Engineer: The target is the sulfur carrier protein TusA from Gilliamella: MKADKELNTTGLRCPEPIMMVRKTMRELAVGQVLLVIADDLATTRDIPSFCRHMDHELLSSQIECPPFYYWIKKMH

The starting nanobody, numbered sequentially rather than by an antibody scheme, is: QVQLQESGGGLVQPGGSLRLSCAASGSTSSISLRGWYRQPPGKQREWVATILDRGSTIYADSVKGRFAISRDNAKNTVYLQMNDLKPEDTAVYYCNARMFVSSSWGQGTQVTVSS

Folding the sequences together gives this model.
């Protein structure tokens, strides 16, 4: 799976990573995939919650060790 | 499945350089990104560097400016150029490949920085 855009949030802490994810997702076209890289543990809860609330698809997350990686598909 | 093999570790004096290699085999088209991790003696494994699918690179603060990750896609190989090595860089270095739903680890290569 290739991402259409990559967003690095390492070194940042809540609420900055989720704010950047929200802004970047608004910039994507429907069907595009964002790869988010993060090292804030809060993102392991915040990103799935964001995807549920915004009705975007969290295609995959890999959070077993930092950095964490999230693939998010823009659905509408 | 993806198999990873690290090489290039060894003993080096402080201030020296080493280049690590990680060759991937198997289902290599499934790899989304690759990275380097290290486990210092008596400590937990820690992240060092990642090269993303689009070719951008990111580094842990402790190695920025000294280490460089790169790749050769034709050889399915990633590299870690380590410069200005310090005793605290002593560790087993692991290559990691992330597929969409899983990850794979190499066996590790020892790097020892000692006078």
């Amino acid at each position: 799976m290739k991402a259409d855009k990559e967003l690095n949030t390492t070194g940042l802490r809540c609420p900055e990573p989720i704010m950047m994810v929200r802004k970047t997702m608004r910039e994507l076209a429907v069907g595009q995939v964002l790869l988010v890289i993060a090292d804030d543990l809060a993102t392991t809860r915040d990103i799935p919650s964001f995807c549920r609330h915004m009705d975007h698809e969290l295609l995959s997350s890999q959070i077993e060790c930092p950095p964490f990686y999230y693939w998010i598909k823009k659905m509408h | 499945q993806v198999q990873l093999q690290e090489s290039g570790g060894g003993l080096v004096q402080p201030g020296g350089s080493l280049r690590l290699s990680c060759a991937a085999s198997g289902s290599t088209s499934s790899i989304s990104l690759r990275g380097w991790y290290r486990q210092p003696p008596g400590k937990q494994r820690e992240w060092v560097a990642t090269i993303l699918d689009r070719g951008s690179t990111i580094y842990a603060d402790s190695v920025k400016g000294r280490f460089a990750i790169s790749r050769d896609n034709a050889k399915n190989t990633v590299y870690l150029q380590m410069n200005d090595l310090k005793p605290e860089d002593t560790a087993v270095y692991y290559c990691n490949a992330r597929m969409f739903v899983s990850s794979s680890w190499g066996q590790g290569t020892q790097v020892t920085v000692s006078s």

Analyst: Every structure and outcome here is computed, not measured, and each effect comes from comparing predicted interfaces.

Engineer: Say whether R to F at position 54, in the binder's CDR2, hurts or helps.

Analyst: It hurts predicted binding. R54 hydrogen-bonds to the backbone of target A3 and D4. F54 rests against target D4 and E6 and bonds to E6 through its backbone, but its ring cannot replace the arginine's bonds. Binder S56 also loses its bond to E6.

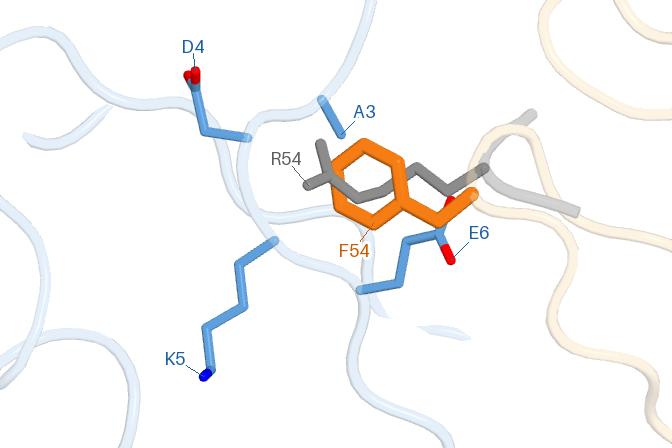
R to F at position 54 beside target A3, D4, K5 and E6, with the old side chain gray, the new one orange and target residues blue. Throughout, dashed lines are the polar contacts of just the one model drawn; only those that persist from model to model count as bonds in the text.

Engineer: Should I prioritize R to L at position 54?

Analyst: No particular reason; predicted binding is about the same, so the parent stays. L54 also gives up target A3 and D4 and gains a backbone bond to E6, but binder S56 keeps its bond, which may be why leucine fares better than phenylalanine.

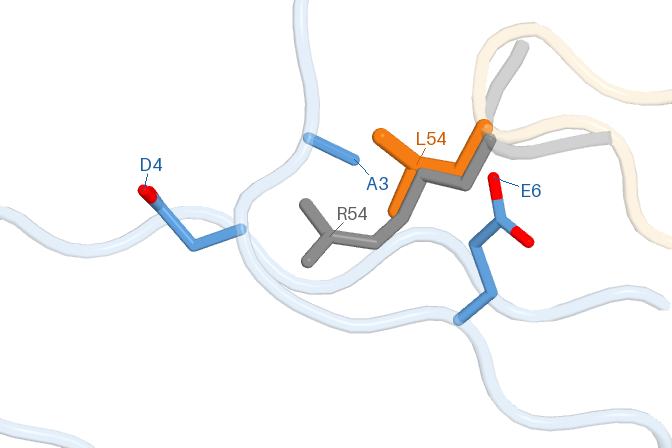
R to L at position 54, with target A3, D4 and E6.

Engineer: Would D to A at position 53, S to T at 56 and I to T at 58, all in CDR2, help or hurt?

Analyst: They help in the prediction, and this mutant becomes the parent. Position 53 trades a salt bridge with target K2 for a backbone bond to E6. T56 keeps the serine's bond to E6, adding packing and a backbone bond. T58 loses contact with target N8 but stays against I37, and its hydroxyl reaches T10. The new bonds may outweigh the salt bridge, though no single swap can take the credit.

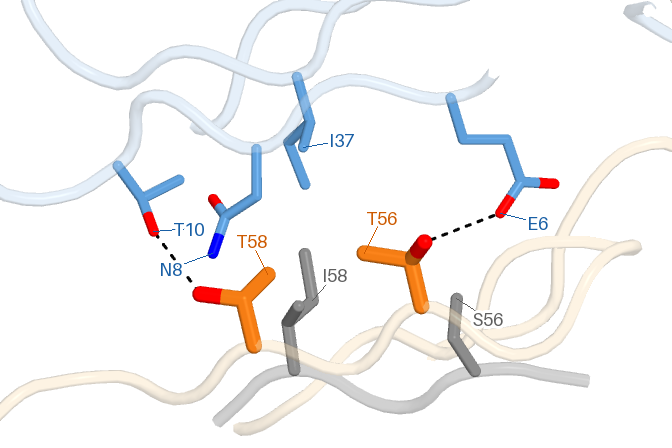
I to T at position 58 and S to T at 56, with target E6, N8, T10 and I37.

Engineer: Is the mutant with S to Y at position 32, in CDR1, A to H at 53 and R to H at 54 predicted to strengthen or weaken binding?

Analyst: Predicted to weaken it greatly, with no reliable placement on the target. In the parent, S32 touches target M1 and W71, while A53 and R54 bond to E6. The new rings might crowd these sites, but their effects cannot be separated.

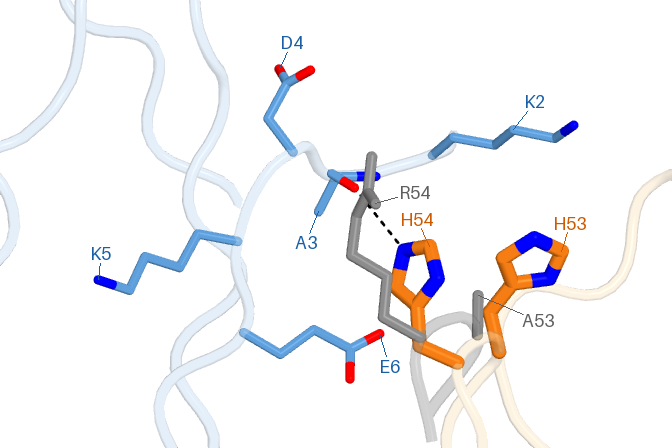
R to H at position 54 and A to H at 53, with target K2 through E6.

Engineer: Does S to K at position 32, alone, hurt or help?

Analyst: It hurts predicted binding. Like serine, K32 bonds to the backbone of target M1 and lies against W71, and binder M99 and F100 even gain backbone bonds to target Q62. The contacts don't explain the decline.

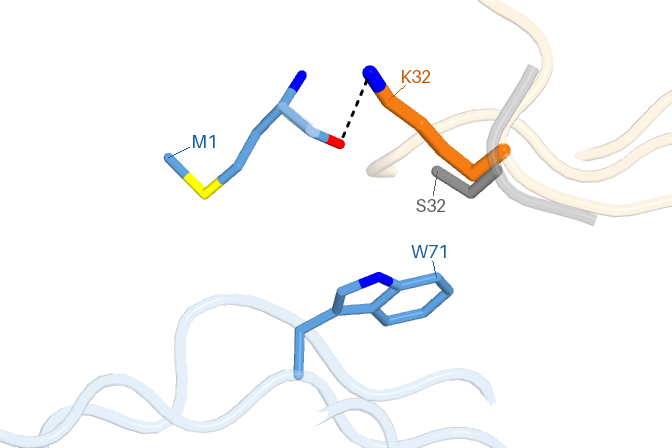
S to K at position 32, with target M1 and W71.

Engineer: Should I prioritize S to I at position 32?

Analyst: No, predicted binding falls. I32 still meets target W71 but loses the bond to M1. Since lysine keeps that bond and also does worse, small size may be what suits serine here.

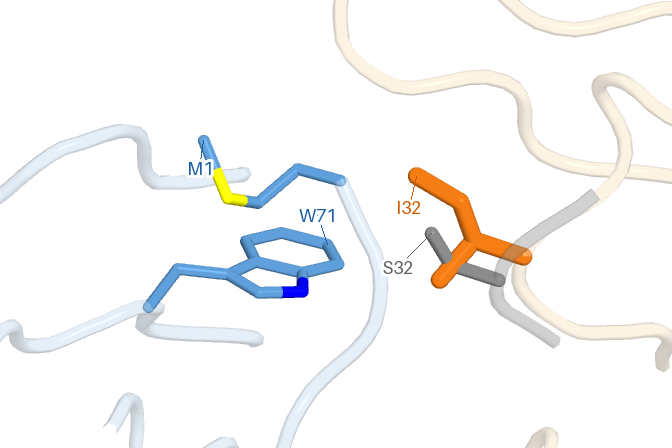
S to I at position 32, with target M1 and W71.

Engineer: Would S to Y at position 30, L to F at 52 and R to Q at 98 help or hurt?

Analyst: They hurt badly in the prediction, leaving the binding arrangement uncertain. Binder S30, in CDR1, only grazes target M1. But L52, in CDR2, nestles against target E6 and L35, and R98, in CDR3, bonds to Q62 and leans on Y69. Disturbing either could be costly.

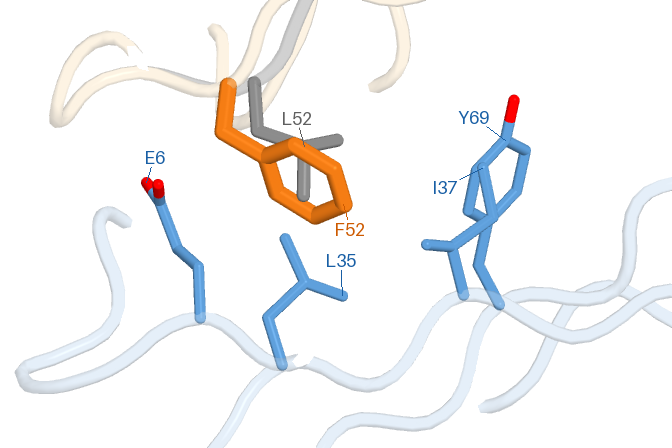
L to F at position 52, with target E6, L35, I37 and Y69.

Engineer: Is R to D at position 54 predicted to strengthen or weaken binding?

Analyst: Predicted to weaken it sharply, with no trustworthy complex. The parent's R54 lies against target D4 and E6, both acidic, so an aspartate there is plausibly repelled.

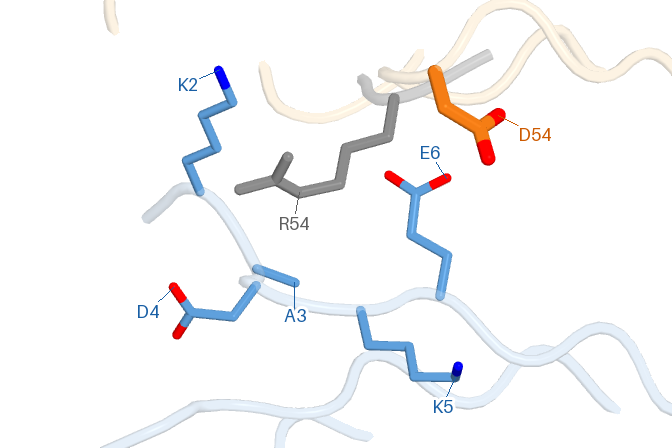
R to D at position 54, with target K2 through E6.

Engineer: Say whether F to Y at position 100, in CDR3, hurts or helps.

Analyst: Neither; predicted binding barely moves, and the parent stays. Both rings sit against target M1, L59, S60 and W71. The hydroxyl adds a bond to the L59 backbone and binder M99 gains one to target Q62, but binder R54 lets go of the A3 and D4 backbone. The changes may cancel.

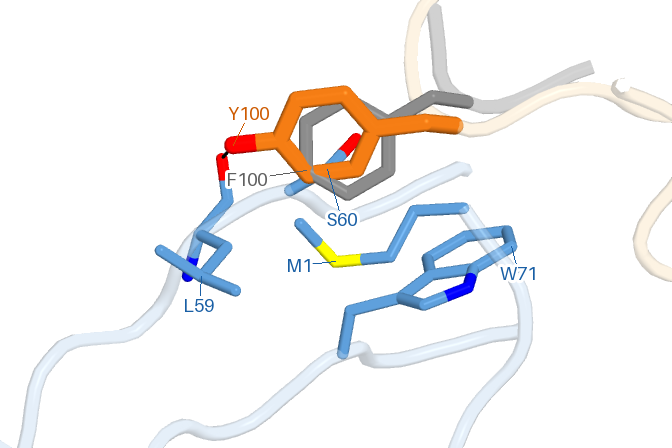
F to Y at position 100, with target M1, L59, S60 and W71.

Engineer: Should I prioritize S to K at position 30, S to G at 32 and R to S at 54 together?

Analyst: No, predicted binding drops steeply and no convincing complex forms. Glycine removes the side chain that meets target W71, and serine lacks arginine's reach along A3 and D4. Lost contact is a plausible cause, though K30, near target M1, could contribute.

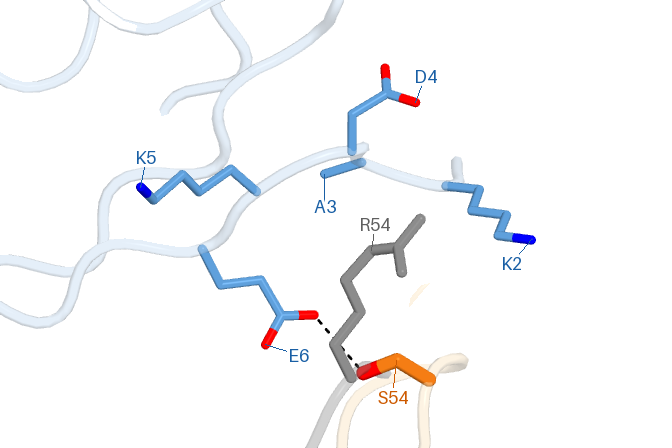
R to S at position 54, with target K2 through E6.

Engineer: Would R to L at position 54 help or hurt on the current parent?

Analyst: It helps predicted binding and is carried forward. L54 drops the bonds to target A3 and D4, keeps the backbone bond to E6, and packs against K5 and E6, whose carbon stems can suit leucine. Binder framework residues Y37 and W47 gain contact with target P67 and T10, respectively. This swap is neutral on the starting design, so its benefit appears to depend on the reworked CDR2.

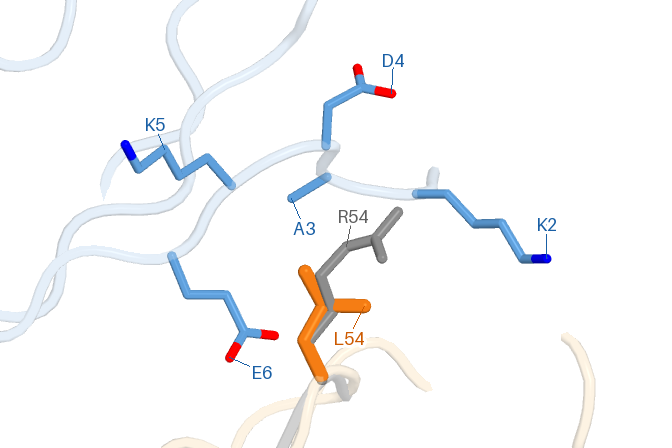
R to L at position 54, with target K2 through E6.

Engineer: Is L to N at position 52 predicted to strengthen or weaken binding?

Analyst: Predicted to weaken it greatly; the binder finds no dependable position. L52 sits against target E6, L35 and Y69. Asparagine is similar in size but polar, which suggests this spot needs a hydrophobic side chain.

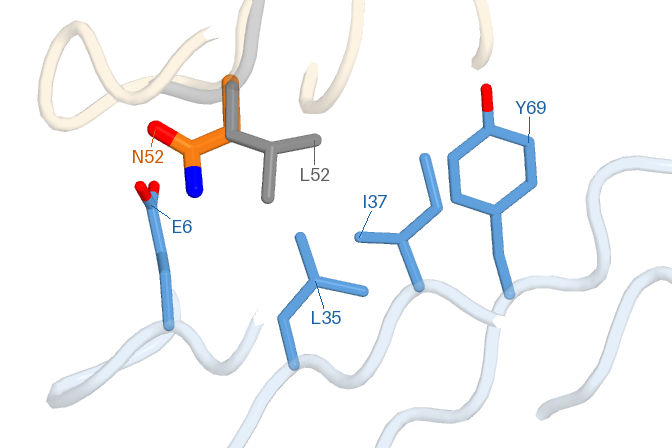
L to N at position 52, laid onto the parent's pose, with target E6, L35, I37 and Y69.

Engineer: Does L to K at position 52 hurt or help?

Analyst: It hurts predicted binding severely, again without a reliable complex. Lysine could in principle pair with target E6, but burying a charge beside L35 and Y69 probably costs more.

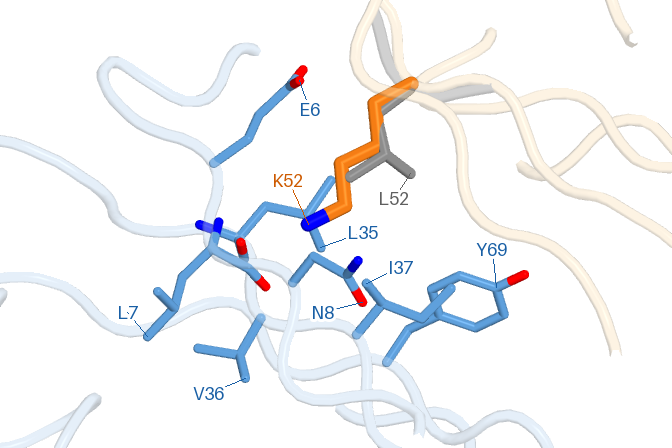
L to K at position 52, laid onto the parent's pose, with target residues including E6, L35, I37 and Y69.

Engineer: Should I prioritize L to R at position 52?

Analyst: No, predicted binding falls far and the placement is uncertain. Arginine brings charge and bulk where leucine meets target L35. Like asparagine and lysine, it points to a need for nonpolar packing.

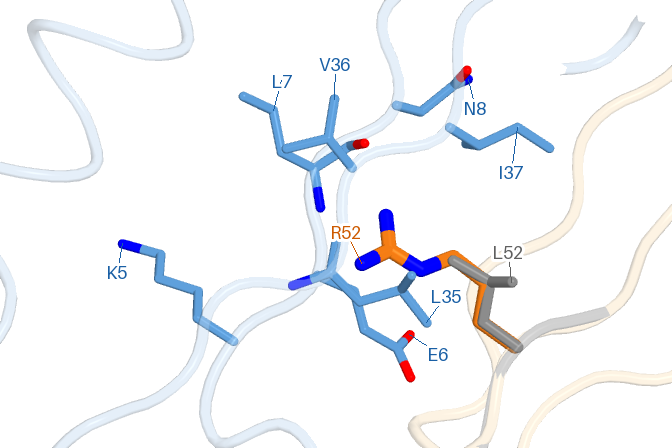
L to R at position 52, laid onto the parent's pose, with target residues including E6, L35 and I37.

Engineer: Would L to Y at position 54, T to W at 58 and R to Q at 98 help or hurt?

Analyst: They hurt greatly in the prediction, with no credible arrangement. Tryptophan removes the hydroxyl with which this parent's T58 bonds to target N8 and T10, tyrosine adds bulk beside K5 and E6, and glutamine shortens the reach toward Q62 and Y69. Any could be responsible.

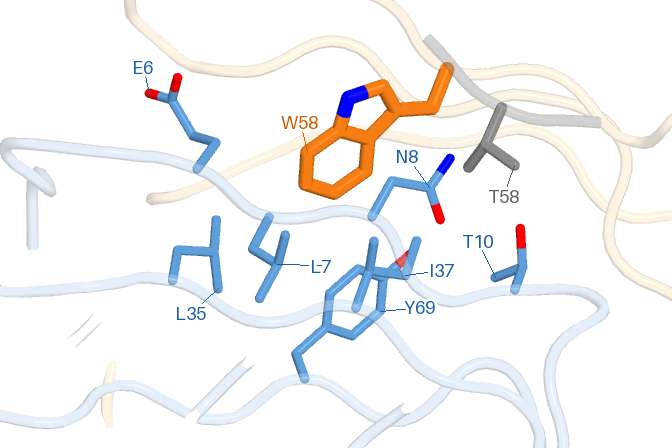
T to W at position 58, with target residues including N8, T10 and I37.

Engineer: Is M to S at position 99, in CDR3, predicted to strengthen or weaken binding?

Analyst: Predicted to strengthen it, making this the parent. M99 has no consistent target contact here, whereas S99 bonds to target Q62 through its backbone, although binder W47 loses touch with target T10. Methionine makes that bond in some earlier designs, so serine may simply help the loop settle.

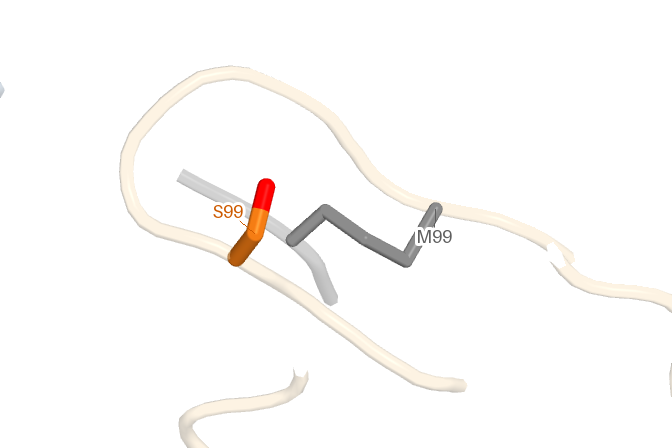
M to S at position 99, with no target residue close enough to be drawn.

Engineer: Say whether T to V at position 28, T to I at 57 and F to V at 100 hurt or help.

Analyst: They help predicted binding and are kept. Position 28, in CDR1, stays essentially clear of the target, and 57, in CDR2, still only brushes target N8. V100 keeps the backbone bond to target S60 and the contact with W71, trading packing against M1 and S60 for L59. Binder S32 gains a hydrogen bond to W71. Valine may fit this hydrophobic spot neatly, but its effect isn't isolated.

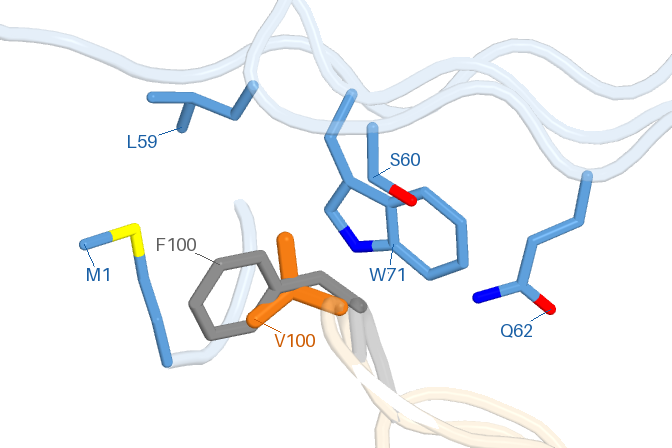
F to V at position 100, with target M1, L59, S60, Q62 and W71.

Engineer: Which design is best overall?

Analyst: That mutant, which has a confidently modelled interface and is predicted to bind far better than the start: QVQLQESGGGLVQPGGSLRLSCAASGSVSSISLRGWYRQPPGKQREWVATILALGTITYADSVKGRFAISRDNAKNTVYLQMNDLKPEDTAVYYCNARSVVSSSWGQGTQVTVSS

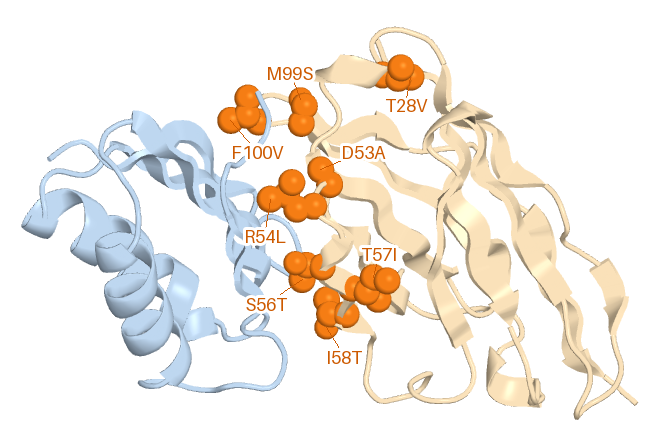
The final complex, with the target pale blue, the binder pale orange and side chains that differ from the start as orange spheres.

Engineer: What does this target want from a binder?

Analyst: The predictions favor a CDR2 that grips target E6 through backbone bonds from A53, L54 and T56, with a threonine hydroxyl at 56 and another at 58 reaching target T10. Beside these they favor leucine at 52, against target L35, and a small serine at 32, by M1 and W71.

In CDR3 they favor S99 bonding through its backbone to target Q62, and a hydrophobic residue at 100 against L59 and W71. R98 also holds Q62, though it is never swapped alone. Binder L33 and T50 cover target Y69, and Y37 and W47 cover P67; these go untested.

The predictions disfavor polar or charged residues at 52, aspartate or phenylalanine at 54, and larger side chains at 32.